# Fitting a nanobody to a DUF4440 protein

The target is a DUF4440 domain-containing protein from Alphaproteobacteria.

Target sequence: MSDLRAELDAWCQSYVAAFNKEDADAIAAHWTFPAVTTQKGRSFAFKSAEHFAKNTGLLLGFYRAQRVHRVERRIEDVLSLHRDAVSMTVADAMFTDDGTEIVHWQAAYVLQRIDGQWKAVMAVADGETDAWAAHGTPLGG

Starting nanobody, numbered sequentially along the chain: EVQLVESGGGLVQAGGSLRLSCVASGITSDMDFVAWYRQPPGNERDWVATIIFGLTAYADSVKGRFTVSRDNAKNTLYLQMNSLEPEDTATYYCWDVQRDIWGQGTLVTVSS

The two are predicted to dock like this:
Amino acid sequence: MSDLRAELDAWCQSYVAAFNKEDADAIAAHWTFPAVTTQKGRSFAFKSAEHFAKNTGLLLGFYRAQRVHRVERRIEDVLSLHRDAVSMTVADAMFTDDGTEIVHWQAAYVLQRIDGQWKAVMAVADGETDAWAAHGTPLGG
Amino acid sequence: EVQLVESGGGLVQAGGSLRLSCVASGITSDMDFVAWYRQPPGNERDWVATIIFGLTAYADSVKGRFTVSRDNAKNTLYLQMNSLEPEDTATYYCWDVQRDIWGQGTLVTVSS
Repeated sequence: MSDLRAELDAWCQSYVAAFNKEDADAIAAHWTFPAVTTQKGRSFAFKSAEHFAKNTGLLLGFYRAQRVHRVERRIEDVLSLHRDAVSMTVADAMFTDDGTEIVHWQAAYVLQRIDGQWKAVMAVADGETDAWAAHGTPLGG
Repeated sequence: EVQLVESGGGLVQAGGSLRLSCVASGITSDMDFVAWYRQPPGNERDWVATIIFGLTAYADSVKGRFTVSRDNAKNTLYLQMNSLEPEDTATYYCWDVQRDIWGQGTLVTVSS
């Protein structure tokens, strides 16, 4: 029987690898749909992987404009909600290619095990939103 | 029902300026993930500019010439287009990325 923590570590490693390759479709493949993200007291539903991947593609473009080269994630806490459902908090950080930290934040996910694989169904994105607002980096011309 | 309506398109001479508006109805303030796209005649939609996390990003072809901004009191997204070139001729669309809602578009024609 696989350790729950080891399975969630593997999910996080795979997710971060997809981000580091800027592969929006691979990122979306870590989710099941419909899915929800929340931030600033609002919820946003994604009905399909296609819509989620388009949203992620714009986000990846934003990260590139901020000179993000590498994303790191560390699991902070796991709460088992059901044998096939968890909530997970993570610490995320983004770095330039020379290793300088740009931003860091905390985030939360709700994951479900579907056909033997963990998939995200919900994320709390307030931490990232706050981190970028505090960073205040101008973009564009 | 949530709708986006673009306006401000028209015919302009090369080197000119134009300001497009995208008015959102049924959406409260903070269109946090919004983008401008354009579709040149006979081509696919191309990304122009994005507001994400309150920060802006631009396609290389428009950097320094176009500026995206938002007026929360009016639920309006703006695209200020300066130093227009014939290659900027397109139908311009706004997109609420998280709600997956597109406007109907506004035509910009830049004459040489």

Every structure here is predicted, and every outcome is computed at the binding interface rather than measured.

## CDR2 and CDR3

Q: What happens when the binder takes I52Y in CDR2 and Q98E in CDR3?

A: The design ranks worse than its parent, the best design so far. Binder I52 lies against target L58, L59 and F62; Y52 keeps only L59 and hydrogen-bonds to target Q39. Binder E98, like the glutamine, rests on target F44. The pose shifts, and binder D32 loses its salt bridge to target K40.

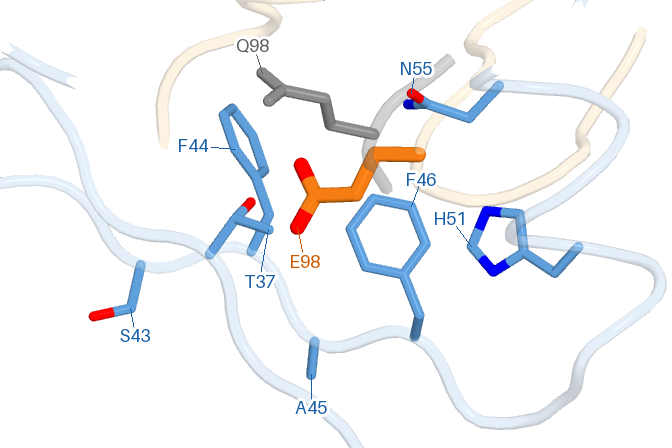
Q98E near target F44, F46 and H51, with the old side chain gray, the new one orange and the target blue. These views use one predicted model apiece and draw its polar contacts as dashes; the text counts only contacts that most of the models share.

Q: How does the starting design respond to F53N and V97H?

A: It ranks far worse, with no reliable pose to inspect. In the parent, F53 nestles among target L59, F62, E128, T129 and W132, and V97 meets target N55 and L58. More polar side chains may suit these partly hydrophobic surfaces poorly.

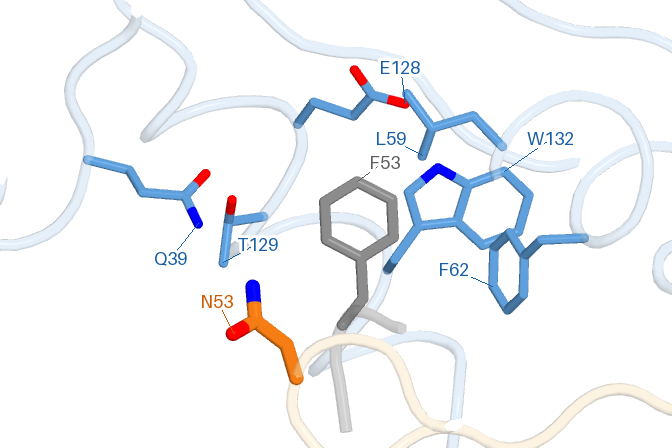
F53N among target L59, F62 and W132.

Q: What about L55D and Y58I in CDR2, with R99Y in CDR3?

A: The combination is computed to be highly unfavorable, and its placement is uncertain. The parent's L55 touches target F62, W132 and G136, where burying a charge could be costly. Binder R99 lies on target F44 and binder Y58 has no stable contact, but either change could contribute.

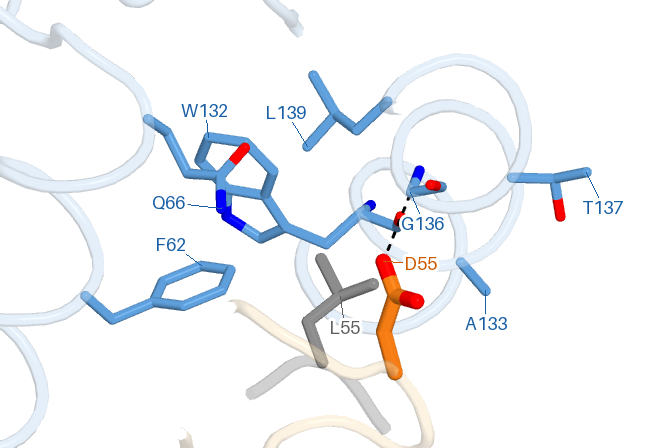
L55D beside target F62, W132 and G136.

## CDR1 and its neighboring loops

Q: What follows from trimming CDR1 with S29G and F33A?

A: This design ranks worse. Binder S29 only grazes target R42, as binder F33 does target Q39 and N55, and neither replacement holds a contact. The binder shifts, gaining contacts with target L58 and F62 but losing the salt bridge to target K40. The original side chains may help position the loop.

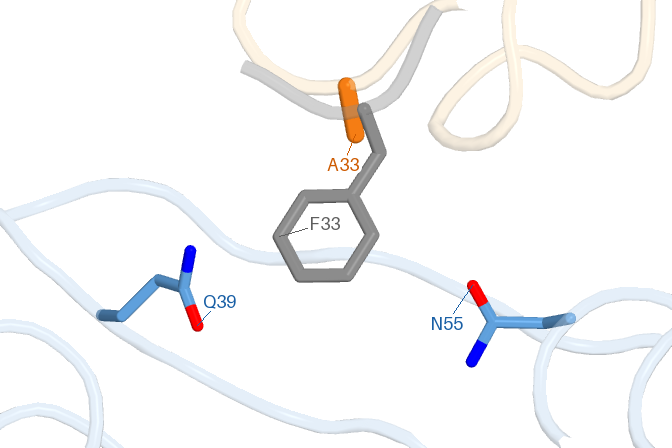
F33A near target Q39 and N55.

Q: Suppose the changes are L55G and Q98Y?

A: The design ranks better and becomes the parent. Binder G55 gives up most of the leucine's packing. Binder Y98 keeps target F44, adds target F46, and hydrogen-bonds to target Q39 and, through the backbone, H51. Binder R99 also no longer sits near the like charge of target R42. A ring with a hydroxyl plausibly suits this aromatic patch with polar edges, though neither change is tested alone.

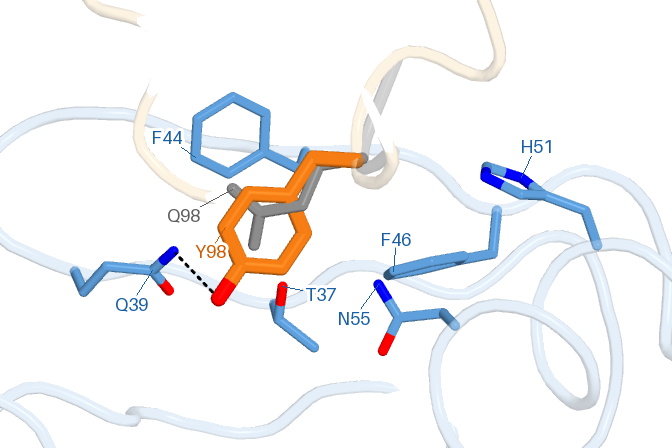
Q98Y among target Q39, F44, F46 and H51.

Q: On this new parent, how do T28G, F53M and R99H fare?

A: They are computed to be unfavorable. Binder M53 reaches only target Q39, abandoning the phenylalanine's broad patch around target F62 and W132, and binder F33 loses target L59. Binder positions 28 and 99 have no lasting contact before or after, so lost packing is the likeliest explanation.

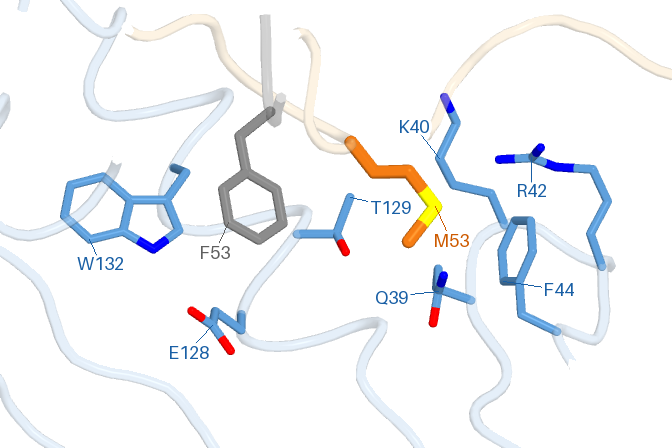
F53M with target Q39, E128, T129 and W132.

Q: And if T28G comes with F33W instead?

A: The result ranks worse. Binder G28 gains a backbone hydrogen bond to target R42, and binder W33 covers target N55, L58 and L59 just as the phenylalanine does. Binder R99 again approaches target R42, a possible repulsion, but the contacts do not clearly explain the result.

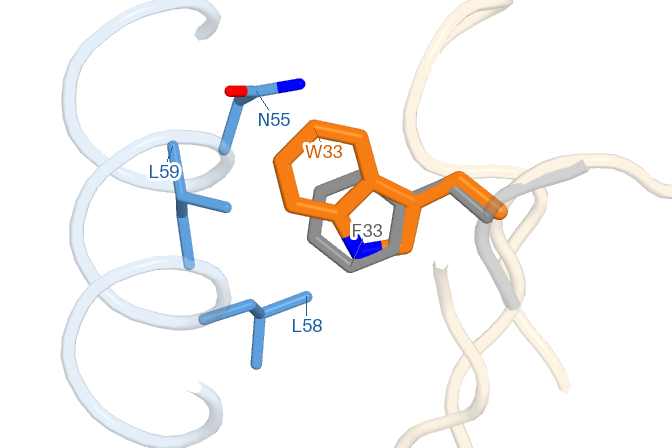
F33W against target N55, L58 and L59.

## CDR2 and the target's helices

Q: What do the asparagines of I52N and Y58N do?

A: The design ranks far worse. Binder I52 rests against target F62, whereas N52 merely brushes that area; binder position 58 stays out of steady contact. Neighboring binder F53 loses target L59, F62 and E128, suggesting that a small polar residue at 52 cannot support the loop's hydrophobic packing.

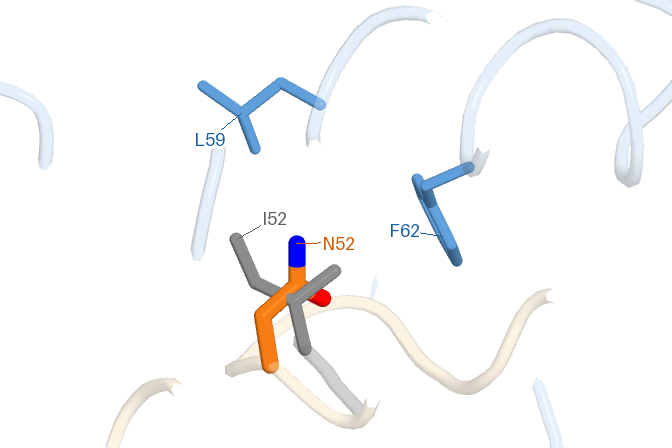
I52N near target L59 and F62.

Q: What if T28G and F33W are joined by I52Y?

A: Together they are computed to be favorable, and all carry forward. Binder G28 again bonds to target R42, and binder W33 keeps the phenylalanine's partners. Binder Y52 extends beyond target F62 to L59 and W132. Binder T56 and A57 gain contacts, while binder F53 trades target L59 and F62 for K40.

Since T28G and F33W without it rank worse, I52Y makes the difference here, probably by spanning more hydrophobic surface. Its earlier showing alongside Q98E suggests that the benefit depends on its surroundings.

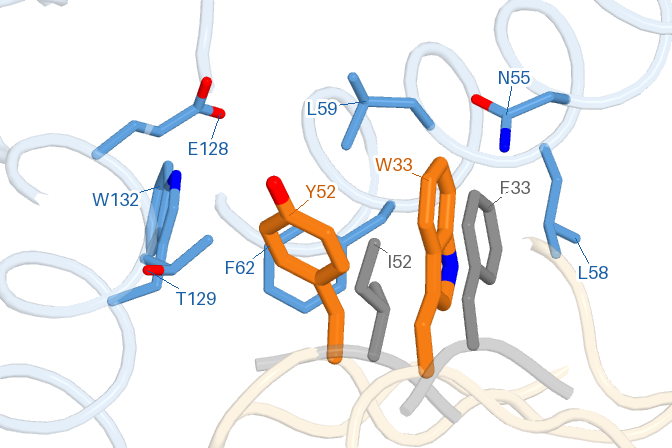
F33W and I52Y against target N55, L58, L59, F62 and W132.

## The target's K40 and R42

Q: How does CDR1 take D30H and D32S?

A: This design ranks far worse and yields no dependable pose. In the parent, D30 forms a salt bridge with target R42, and D32 with target K40. Removing both negative charges probably releases the loop from this basic patch, though their separate contributions are unknown.

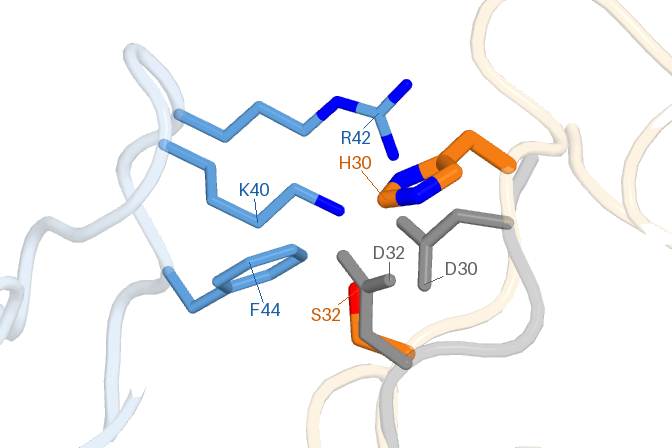
D30H and D32S laid onto the parent's pose, beside target K40, R42 and F44.

## The surface from L58 to W132

Q: Where do V34A and F53M leave the binder?

A: It ranks far better, and this becomes the parent. Binder F53 touches target K40 and T129; M53 instead settles against target T129, W132 and A133. Binder position 34 has no steady contact either way, yet binder W33 gains a hydrogen bond to target N55, and binder V97 a backbone one to target H51.

Methionine reaches only target Q39 in the earlier F53M design. Perhaps Y52 now guides its flexible chain, or A34 lets the loops adjust; neither new change can claim the credit alone.

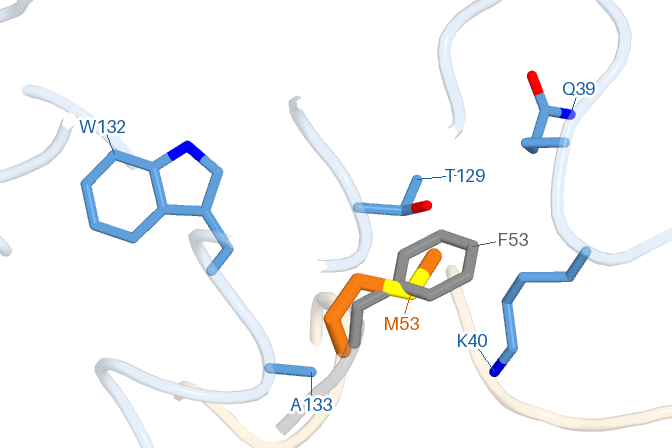
F53M with target K40, T129, W132 and A133.

Q: What comes of A35P with Y52Q?

A: The pair is computed to be strongly unfavorable. Binder P35 makes fuller contact with target L58 than alanine does. However, binder Q52 retains only target F62, losing L59, W132 and the parent's hydrogen bond to E128. Binder M53 also loses target W132. The missing ring may loosen this cluster, and proline may distort the backbone.

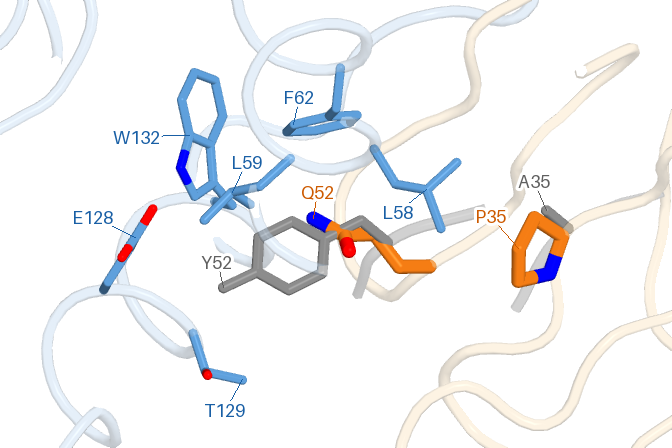
A35P and Y52Q near target L58, F62, E128 and W132.

## Binder R99 and the surrounding loops

Q: How do G55A and R99L compare with the parent?

A: They rank worse. Binder A55 leans on target F62, which glycine only skims, and binder L99 keeps target F44 while removing the positive charge near target R42. Both look helpful, but binder Y98 loses its backbone hydrogen bond to target H51, which may outweigh them.

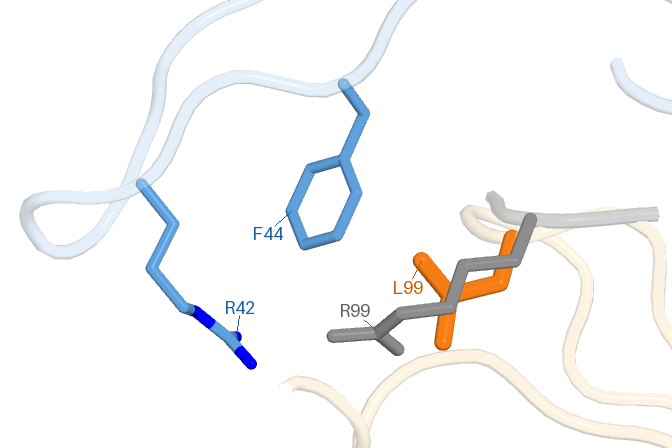
R99L beside target R42 and F44.

Q: What if G55A comes with W33Y and R99N?

A: The design ranks far worse. Binder Y33 hydrogen-bonds to target Q39, giving up the tryptophan's hold on target N55, L58 and L59. Binder A55 meets target F62 and T137, while binder N99 leaves target F44. The pose shifts, and binder Y52 and M53 lose packing around target W132, a plausible source of the penalty.

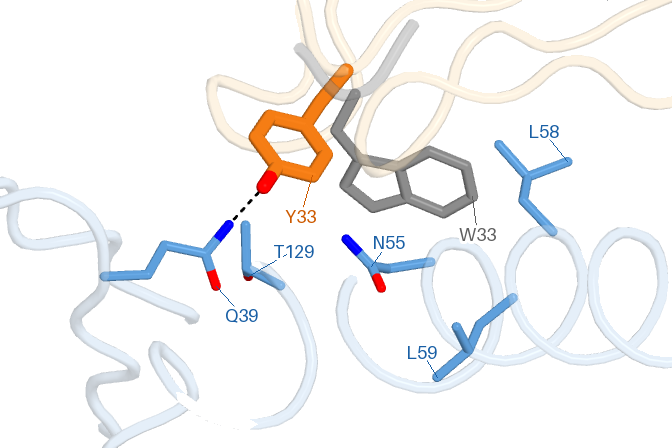
W33Y among target Q39, N55, L58 and L59.

Q: What is the effect of Y52M, V97L and R99N?

A: They are computed to be very unfavorable, and no trustworthy pose emerges. The changes remove binder Y52's ring and hydroxyl, enlarge binder V97 beside target N55, and shorten binder R99 beside target F44. Any of these could matter.

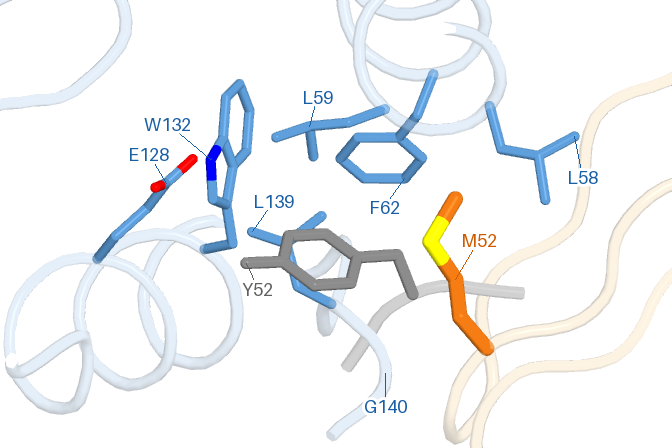
Y52M near target L59, F62, E128 and W132.

## The whole interface

The best design carries T28G, F33W, V34A, I52Y, F53M, L55G and Q98Y. It ranks far better than the start, with a confidently predicted interface.

Final sequence: EVQLVESGGGLVQAGGSLRLSCVASGIGSDMDWAAWYRQPPGNERDWVATIYMGGTAYADSVKGRFTVSRDNAKNTLYLQMNSLEPEDTATYYCWDVYRDIWGQGTLVTVSS

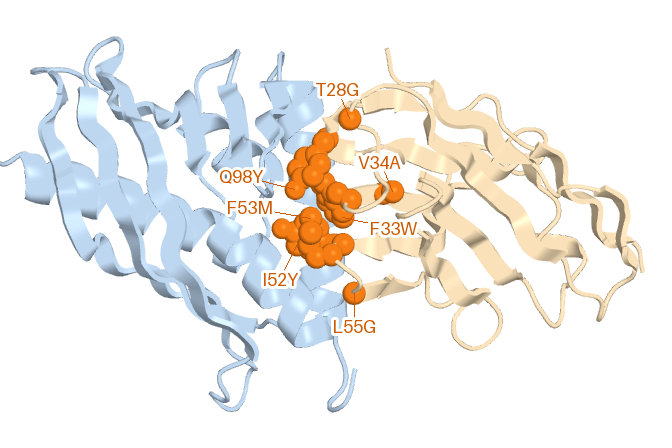
The final complex, with the target pale blue, the binder pale orange and side chains that differ from the start as orange spheres.

The predictions favor broad hydrophobic coverage of the target's helices, with hydrogen bonds at the margins. Binder W33 covers target L58 and L59 and bonds to N55, while binder W47 and W95 also meet target L58. Binder Y52 spans target L59, F62 and W132 and bonds to E128. With those rings and a small A34 in place, a flexible methionine at binder position 53 suits target T129, W132 and A133.

Around this core, they favor acidic binder residues at 30 and 32 facing target R42 and K40, and a tyrosine at 98 against target F44, accompanied by glycine at 55. The designs they disfavor include those that strip these acids, put smaller polar residues at binder 52 or 53, shrink the ring at 33, or sacrifice CDR3's backbone hydrogen bonding to target H51.